Edits to a minibinder against a KaiC-like domain-containing protein

The target was a KaiC-like domain-containing protein from Spirochaetota.

Target sequence (possibly one domain of the protein): MVKSELIKQSPLRILDDSTHGGVGIGNIGVLAARQGTGKTAALVHLAIDKLFQDKHVIHVTFSQRPDHILAYYEEIFTEISKLKHLEGAMAVHDDVIRNRTIMNFNDQKASSTTHVIESLNARIKEGAFKANTVIIDEFDFAHSTPADIKAFKAFALAQNLEIWFSISLDKESDAQLAHDVPEVLKNFVEEVAVLINLKPSKGRIHFALIKDHGHKPADLHLLLDTKTLLIVKE

Starting binder sequence: MSPYSPLEAAFTINYSDDDDDWKKLDKAQAKFFKYFRKFFEIDDDDPDFDKIKKKLEKALKKLAKVSGKDDDYDEILDAILKSK

Co-folded model of the target and the binder:
């Protein structure tokens, strides 16, 4: 299968269609899940889908172990390449590496939003890296303010890009994940254009669309496959 | 030994908490990526090819020093050259 056909068949086309073109320039998406459900795997698949389209991605992390993010990219790229019999996989893999930058700040509590945005601007402007999507993985909303999110939105608009955040949840029930804005996000929800909860149910992990640009959220019919860590159609 | 391509090291940025280190790292990366892009855009038979390659090498060596990856310089450079 050639890369262009892989793009057309991607389950991420359903996400874009069901959210009125996706997150959009200057807007914020949030993927929320209890720890260990697969938020990072889902965002890495989304990132690789962007990279197959020759788009540029910056992946921000606050981990002491950025090699964990690299492992997700390698595993998910390999699984897609094998499953779809991707032609020219080695050359496509090199493009993925060159079009993606991982920026690790070690600890969000030690890194101000201003400094993160300054370094993002430096990579984009000074480093001539025309990012289309920024992923902010495992963001601690509880130790942030709506002003921080507004600053990220202003940055996204100024650089003509969209931002996906992920957040770990502690105590939400499966019923709450199906329909509810997580408690930690309630003070931020006005700043969020697209909100998705990952909901475990009957041995599967469902994408529950909670907010979509002010439209009634659609049923996505998307799953995270626990064996492959890929986003798949239901 | 990293289990990942040495090219990944050039595209993985680790920031410290020190503000001066951040600015120094951002500046070194900007110069590296500027010449990385020029190197990939230039034809091998262009009269400026060797000049651009040398600027890339210098920028990468400075980036490696600032980021504490001096020992990785040769592997990263070899991976960049092979990926063209």
């Amino acid at each position: 299968m050639v890369k262009s056909e892989l793009i057309k068949q991607s389950p991420l086309r359903i996400l874009d269609d069901s959210t009125h073109g996706g997150v959009g320039i200057g807007n914020i998406g949030v993927l929320a899940a209890r720890q260990g459900t697969g938020k990072t795997a889902a965002l890495v698949h989304l990132a690789i889908d962007k990279l197959f389209q020759d788009k540029h991605v910056i992946h921000v992390t606050f981990s002491q172990r950025p090699d964990h993010i690299l492992a997700y990219y390698e595993e998910i790229f390999t699984e897609i390449s094998k499953l779809k019999h991707l032609e020219g996989a080695m050359a496509v893999h090199d493009d993925v590496i060159r079009n993606r930058t991982i920026m690790n700040f070690n600890d969000q509590k030690a890194s101000s939003t201003t400094h993160v945005i300054e370094s993002l601007n430096a990579r984009i402007k000074e480093g001539a890296f025309k990012a289309n999507t920024v992923i902010i993985d495992e963001f601690d909303f509880a130790h942030s303010t709506p002003a921080d999110i507004k600053a990220f939105k202003a940055f996204a608009l100024a650089q003509n890009l969209e931002i996906w955040f992920s957040i770990s949840l502690d105590k939400e029930s499966d019923a709450q994940l199906a329909h509810d804005v997580p408690e930690v996000l309630k003070n931020f929800v006005e700043e969020v254009a697209v909100l998705i909860n990952l909901k475990p149910s009957k041995g599967r992990i469902h994408f529950a669309l909670i907010k979509d640009h002010g439209h009634k959220p659609a049923d996505l019919h998307l799953l995270l496959d626990t064996k492959t860590l890929l986003i798949v159609k239901e | 030994m990293s289990p990942y391509s040495p090219l990944e090291a050039a595209f993985t940025i680790n920031y410290s908490d020190d503000d001066d280190d951040w600015k120094k790292l951002d500046k070194a990366q900007a110069k590296f990526f500027k010449y990385f892009r020029k190197f990939f855009e230039i034809d091998d038979d262009d009269p400026d090819f060797d000049k651009i390659k040398k600027k890339l090498e210098k920028a990468l060596k400075k980036l490696a020093k600032v980021s504490g990856k001096d020992d990785d310089y040769d592997e990263i450079l070899d991976a960049i050259l092979k990926s063209k």

All structures and outcomes here were predicted and scored at the interface by computer, not measured.

The first mutant, p.Tyr4Phe, scored below the starting design, which remained the current lead. In a loop near the binder's N terminus, Tyr4 had hydrogen-bonded to the backbone of target Asp67 and Ala71 and rested against Leu70, Ala71 and Glu74. Phenylalanine, lacking the hydroxyl, touched target Ile97 instead. The binder shifted and its Leu7 and Glu8 lost contacts, suggesting that the hydroxyl helped anchor this end.

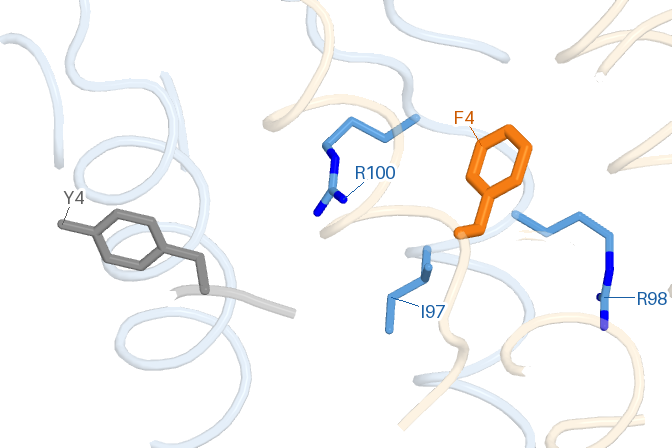
The p.Tyr4Phe edit with the old binder laid onto the new pose, showing the old side chain in gray, the new one in orange and target Ile97, Arg98 and Arg100 in blue. In every panel, a dashed line is a polar contact in that particular model; the description keeps to bonds found in a majority of the models.

With p.Asp19Phe, predicted binding was stronger, and this mutant became the current lead. Asp19, in the binder's second helix, had made no steady contact, whereas the phenyl ring lay against target Ala110, Ser111 and His115. Binder Trp22 also reached target Val116, and binder Tyr15 packed against target Asn104. Covering more surface with a nonpolar group probably accounted for the gain.

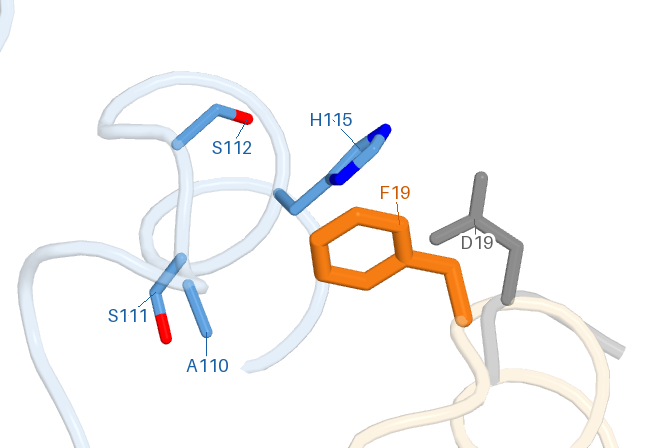
The p.Asp19Phe edit beside target Ala110, Ser111, Ser112 and His115.

At the same position, p.Phe19Leu scored about level with the current lead, so Phe19 stayed. Leucine kept the contact with target His115 but not those with Ala110 and Ser111. A hydrophobic group against the histidine may therefore have supplied most of the benefit, with no need for a ring.

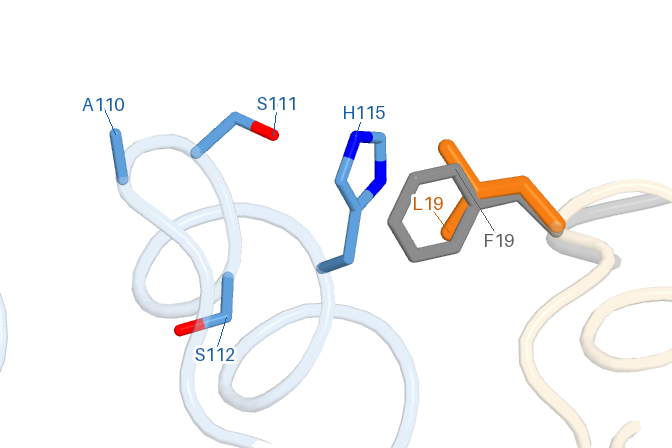
The p.Phe19Leu edit with target Ala110, Ser111, Ser112 and His115.

The mutant p.Glu8Met was far inferior by the score and was dropped. From the binder's first helix, Glu8 had lain against target Leu70 and Ile97 and formed a salt bridge with Arg100, although it sat near the like charge of Glu74. With methionine the binder could not be placed reliably. A likely reason was that methionine offered similar length without a polar tip to engage the arginine.

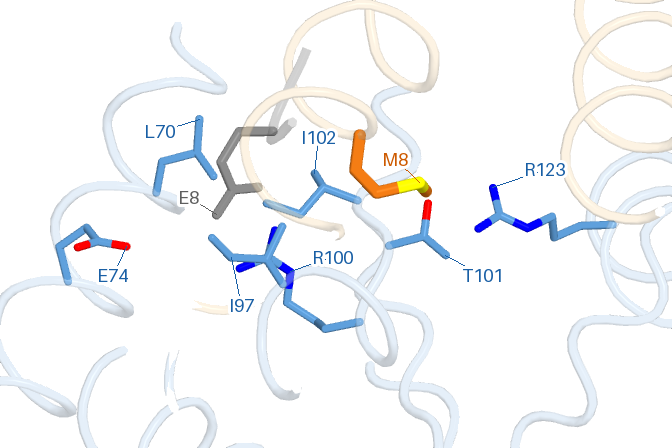
The p.Glu8Met mutant laid onto the earlier design's pose, near target Leu70, Glu74, Ile97 and Arg100.

Predicted binding was much weaker with p.Asp26Tyr, and the current lead was unchanged. Asp26, in the binder's second helix, had hydrogen-bonded to target Ser119 and fitted against Ser119 and Ala122. The mutant gave no dependable binding arrangement. A site this close to the target helix may have had too little room for a bulky ring.

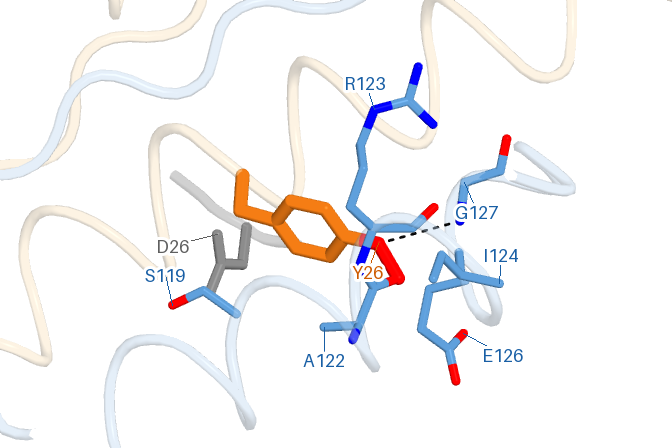
The p.Asp26Tyr edit facing target Ser119, Ala122, Arg123 and Glu126.

The edit p.Arg37Met left the score essentially unchanged and was not kept. Neither side chain at this position in the second helix touched the target consistently, which was in keeping with the small effect of removing the charge. Elsewhere, binder Thr12 gained a contact with target Pro66, to no evident advantage.

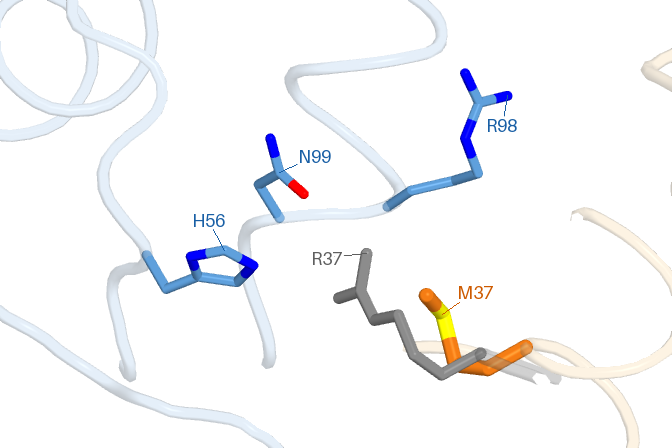
The p.Arg37Met edit with target His56, Arg98 and Asn99.

Next, p.Phe11Tyr scored below the current lead and was set aside. Both rings, in the binder's first helix, lay against target Arg98, and the backbone hydrogen bond to target Ile102 persisted. Binder Thr12 picked up target Pro66, while binder Tyr15 lost its packing against target Asn104. These changes did not clearly explain the result, though the added hydroxyl found no hydrogen-bond partner on the target.

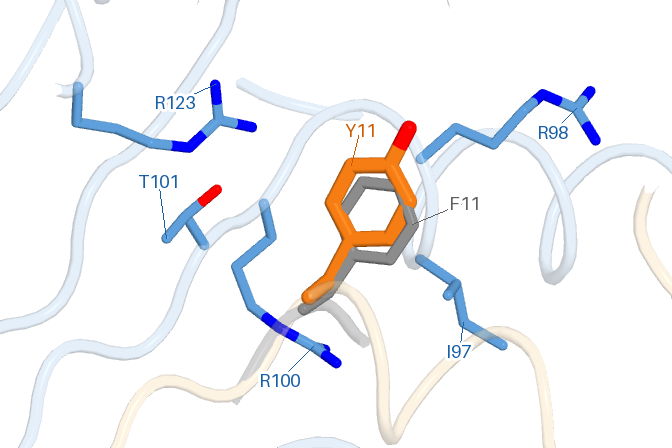
The p.Phe11Tyr edit among target Ile97, Arg98, Arg100, Thr101 and Arg123.

The mutant p.Thr12Leu fell far below the current lead and was discarded. Thr12 had touched target Ile102 from the binder's short strand, where neighbouring residues paired their backbone with target Ile102 and Asn104. No trustworthy pose emerged with leucine. Beta-branched residues such as threonine suit strands, so the longer leucine may have disturbed that pairing or crowded the site.

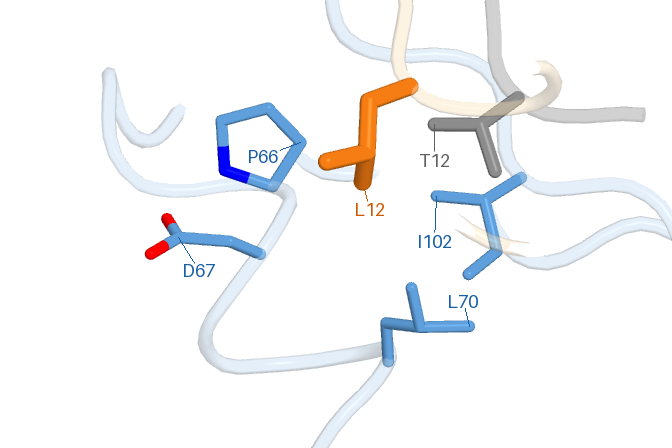
The p.Thr12Leu edit near target Pro66, Asp67, Leu70 and Ile102.

By the score, p.Asp26Asn was superior, and it became the current lead, carrying Phe19 with it. Asparagine preserved the hydrogen bond to target Ser119 and the fit against Ser119 and Ala122. Binder Phe11 and Ile13 gained contacts with target Ile97 and Thr101, respectively. The unchanged local contacts left the cause uncertain, but a neutral amide may have been easier to bury than a carboxylate while avoiding the bulk of tyrosine.

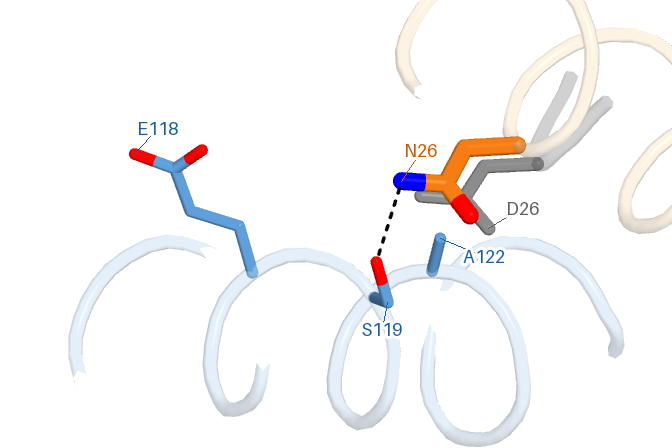
The p.Asp26Asn edit beside target Glu118, Ser119 and Ala122.

With p.Glu8Val, predicted binding was far weaker, so glutamate stayed. The model could not settle on a placement for the binder. Valine was short and nonpolar and could not replace the salt bridge to target Arg100. Together with the methionine result, this suggested that hydrophobic contact with target Leu70 and Ile97 was not enough here.

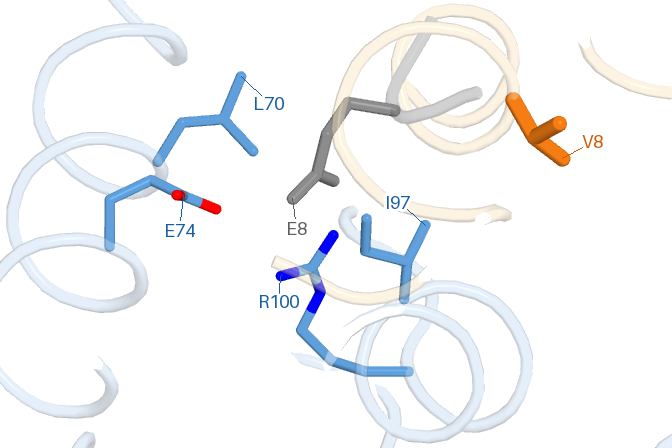
The p.Glu8Val mutant laid onto the earlier design's pose, with target Leu70, Glu74, Ile97 and Arg100.

The edit p.Ala30Leu also scored far below the current lead and was rejected. Alanine in the second helix had sat against target Glu126, and leucine touched that same residue without adding a partner. Binder Phe19 lost target Ser111, and binder Gln29 lost its packing against target Arg123. Losses at separate points along the helix suggested that the larger side chain had nudged it out of position.

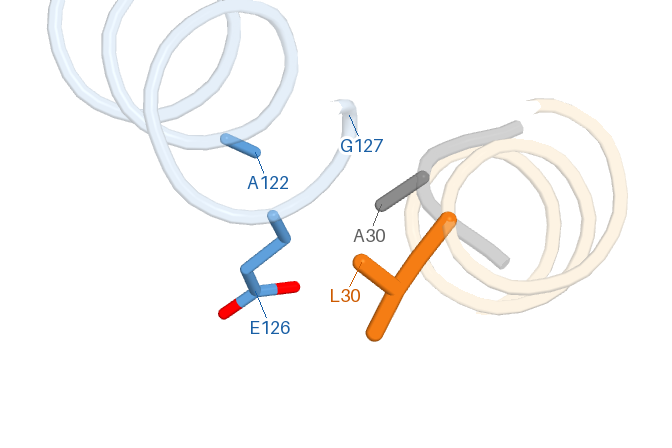
The p.Ala30Leu edit facing target Ala122, Glu126 and Gly127.

The mutant p.Phe33Trp was greatly inferior by the score and was not carried forward. Phe33, further along the binder's second helix, had contacted target Arg123 and Gly127. Tryptophan kept Arg123 but exchanged Gly127 for target Phe129, and binder Phe19 again lost target Ser111. The indole was perhaps too large to let the helix sit as before.

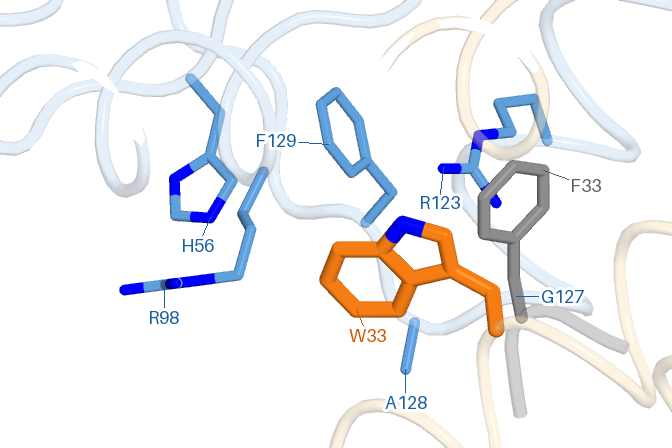
The p.Phe33Trp edit with target Arg123, Gly127, Ala128 and Phe129.

Repeated on the current lead, now containing Asn26, p.Phe11Tyr made predicted binding much weaker and was dropped. Tyrosine retained target Arg98 and the backbone bond to Ile102 but lost Ile97. Binder Phe36 and Phe40 both came away from target Arg98, and binder Gln29 from target Arg123, although binder Ile13 gained target Met103. The hydroxyl may have unsettled the aromatic cluster around the target's Arg98, at a greater cost in this background.

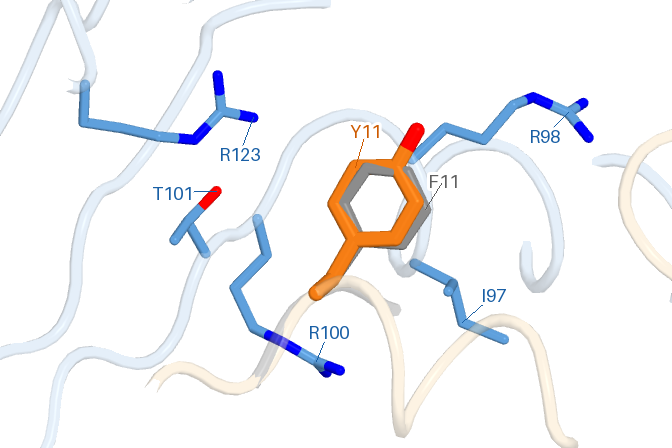
The p.Phe11Tyr edit with target Ile97, Arg98, Arg100, Thr101 and Arg123.

For p.Phe40Glu, the score was below that of the current lead, and Phe40 was retained in the binder's second helix. Glutamate lay against target Arg98 as the ring had, and added a salt bridge to it. Binder Ser83 also hydrogen-bonded to that arginine, while binder Gln29 lost its packing against target Arg123. The new polar bonds apparently did not repay the loss of the ring, possibly because charged groups must shed water to pair.

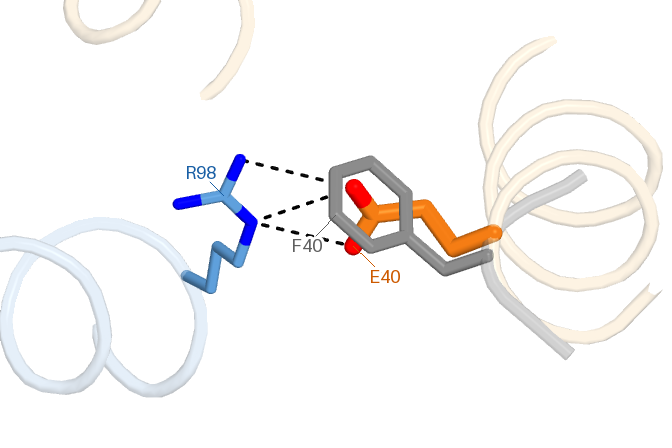
The p.Phe40Glu edit next to target Arg98.

The mutant p.Phe33Leu scored above the current lead and replaced it. Leucine kept the contacts with target Arg123 and Gly127 and added Thr101 and Phe129. Binder Tyr15 gained hydrogen bonds to target Asn106 and Arg123, and binder Asn14 met target Pro66, though binder Phe11, Ile13 and Tyr15 each lost a packing contact. Given the tryptophan result, a smaller, more flexible hydrophobic side chain seemed to fit this site better than a ring.

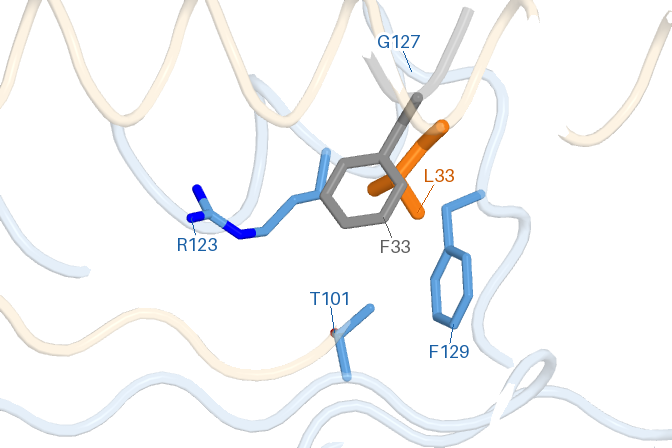
The p.Phe33Leu edit among target Thr101, Arg123, Gly127 and Phe129.

Predicted binding was far weaker for p.Phe11Leu, which was not kept. Leucine maintained the backbone bond to target Ile102 but touched Ile97 in place of Arg98. Binder Tyr4 and Gln29 lost hydrogen bonds to target Asp67 and Arg123, respectively, and binder Asn14 left target Pro66. Along with the tyrosine mutants, this pointed to a preference for a flat, nonpolar ring against the target's Arg98.

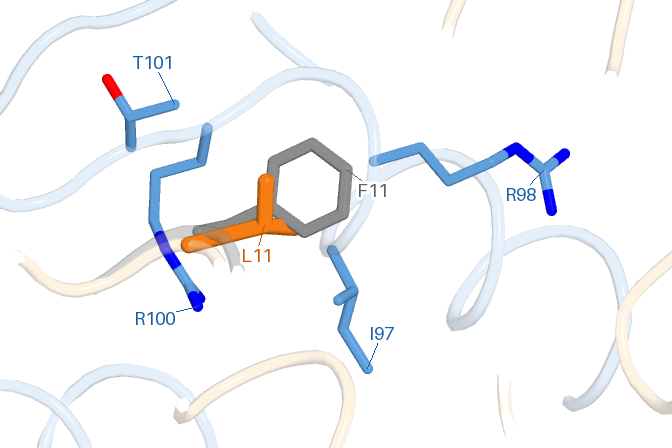
The p.Phe11Leu edit near target Ile97, Arg98, Arg100 and Thr101.

The edit p.Glu8Gln scored about the same as the current lead, which stayed in place. Glutamine still lay against target Leu70 and Ile97, and it replaced the Arg100 salt bridge and the like-charge approach to Glu74 with hydrogen bonds to both. Binder Tyr4 gained packing against target Asp67, while binder Tyr15 lost its bond to target Asn106. Lost attraction and relieved repulsion may have cancelled, implying that a hydrogen-bonding tip mattered more than charge.

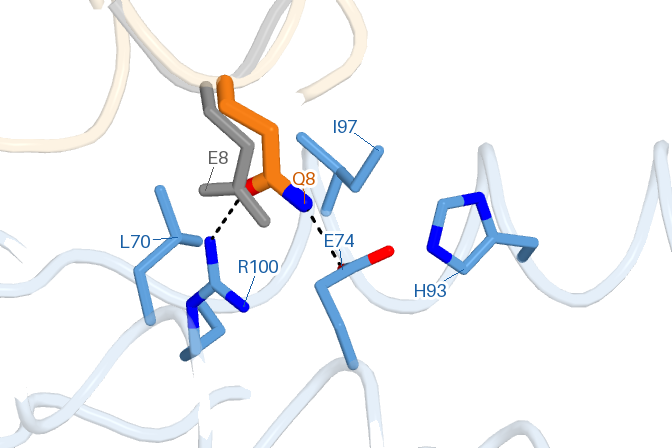
The p.Glu8Gln edit with target Leu70, Glu74, His93, Ile97 and Arg100.

The best design overall was p.Asp19Phe/p.Asp26Asn/p.Phe33Leu, which scored far above the starting design and had a confidently predicted interface.

Final binder sequence: MSPYSPLEAAFTINYSDDFDDWKKLNKAQAKFLKYFRKFFEIDDDDPDFDKIKKKLEKALKKLAKVSGKDDDYDEILDAILKSK

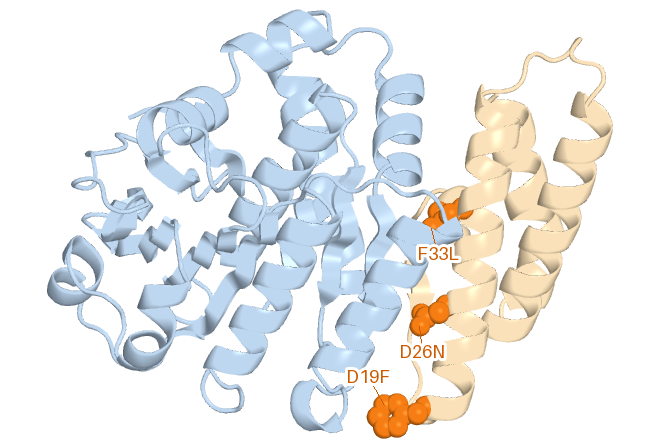
The whole final complex, with the target in pale blue, the binder in pale orange and the side chains that differ from the start as orange spheres.

The predictions favored a binder that paired its backbone at positions 11 to 15 with target Ile102 and Asn104 and held the surfaces on either side. On one side, they preferred binder Tyr4, with its hydroxyl on the backbone of target Asp67, and a long polar residue at binder position 8, glutamate or glutamine, reaching target Arg100. Threonine suited binder position 12, and phenylalanine suited positions 11 and 40, which joined binder Phe36 around target Arg98.

On the other side, the predictions favored close-fitting residues along the binder's second helix: a neutral Asn26 bonding to target Ser119, a small Ala30 against target Glu126, and Leu33 among target Thr101, Arg123, Gly127 and Phe129. Phenylalanine or leucine was favored at binder position 19, near target His115, although Phe19 was not among the steady contacts in the final model. Binder Tyr15 and Trp22 both lay against target Phe105 but were never varied.

The changes to avoid, by these predictions, were bulky residues at binder positions 12, 26 and 30, tryptophan at 33, nonpolar residues at 8, loss of the hydroxyl at 4, and tyrosine or leucine at 11. Glutamate at 40 was also disfavored, even though it formed a salt bridge.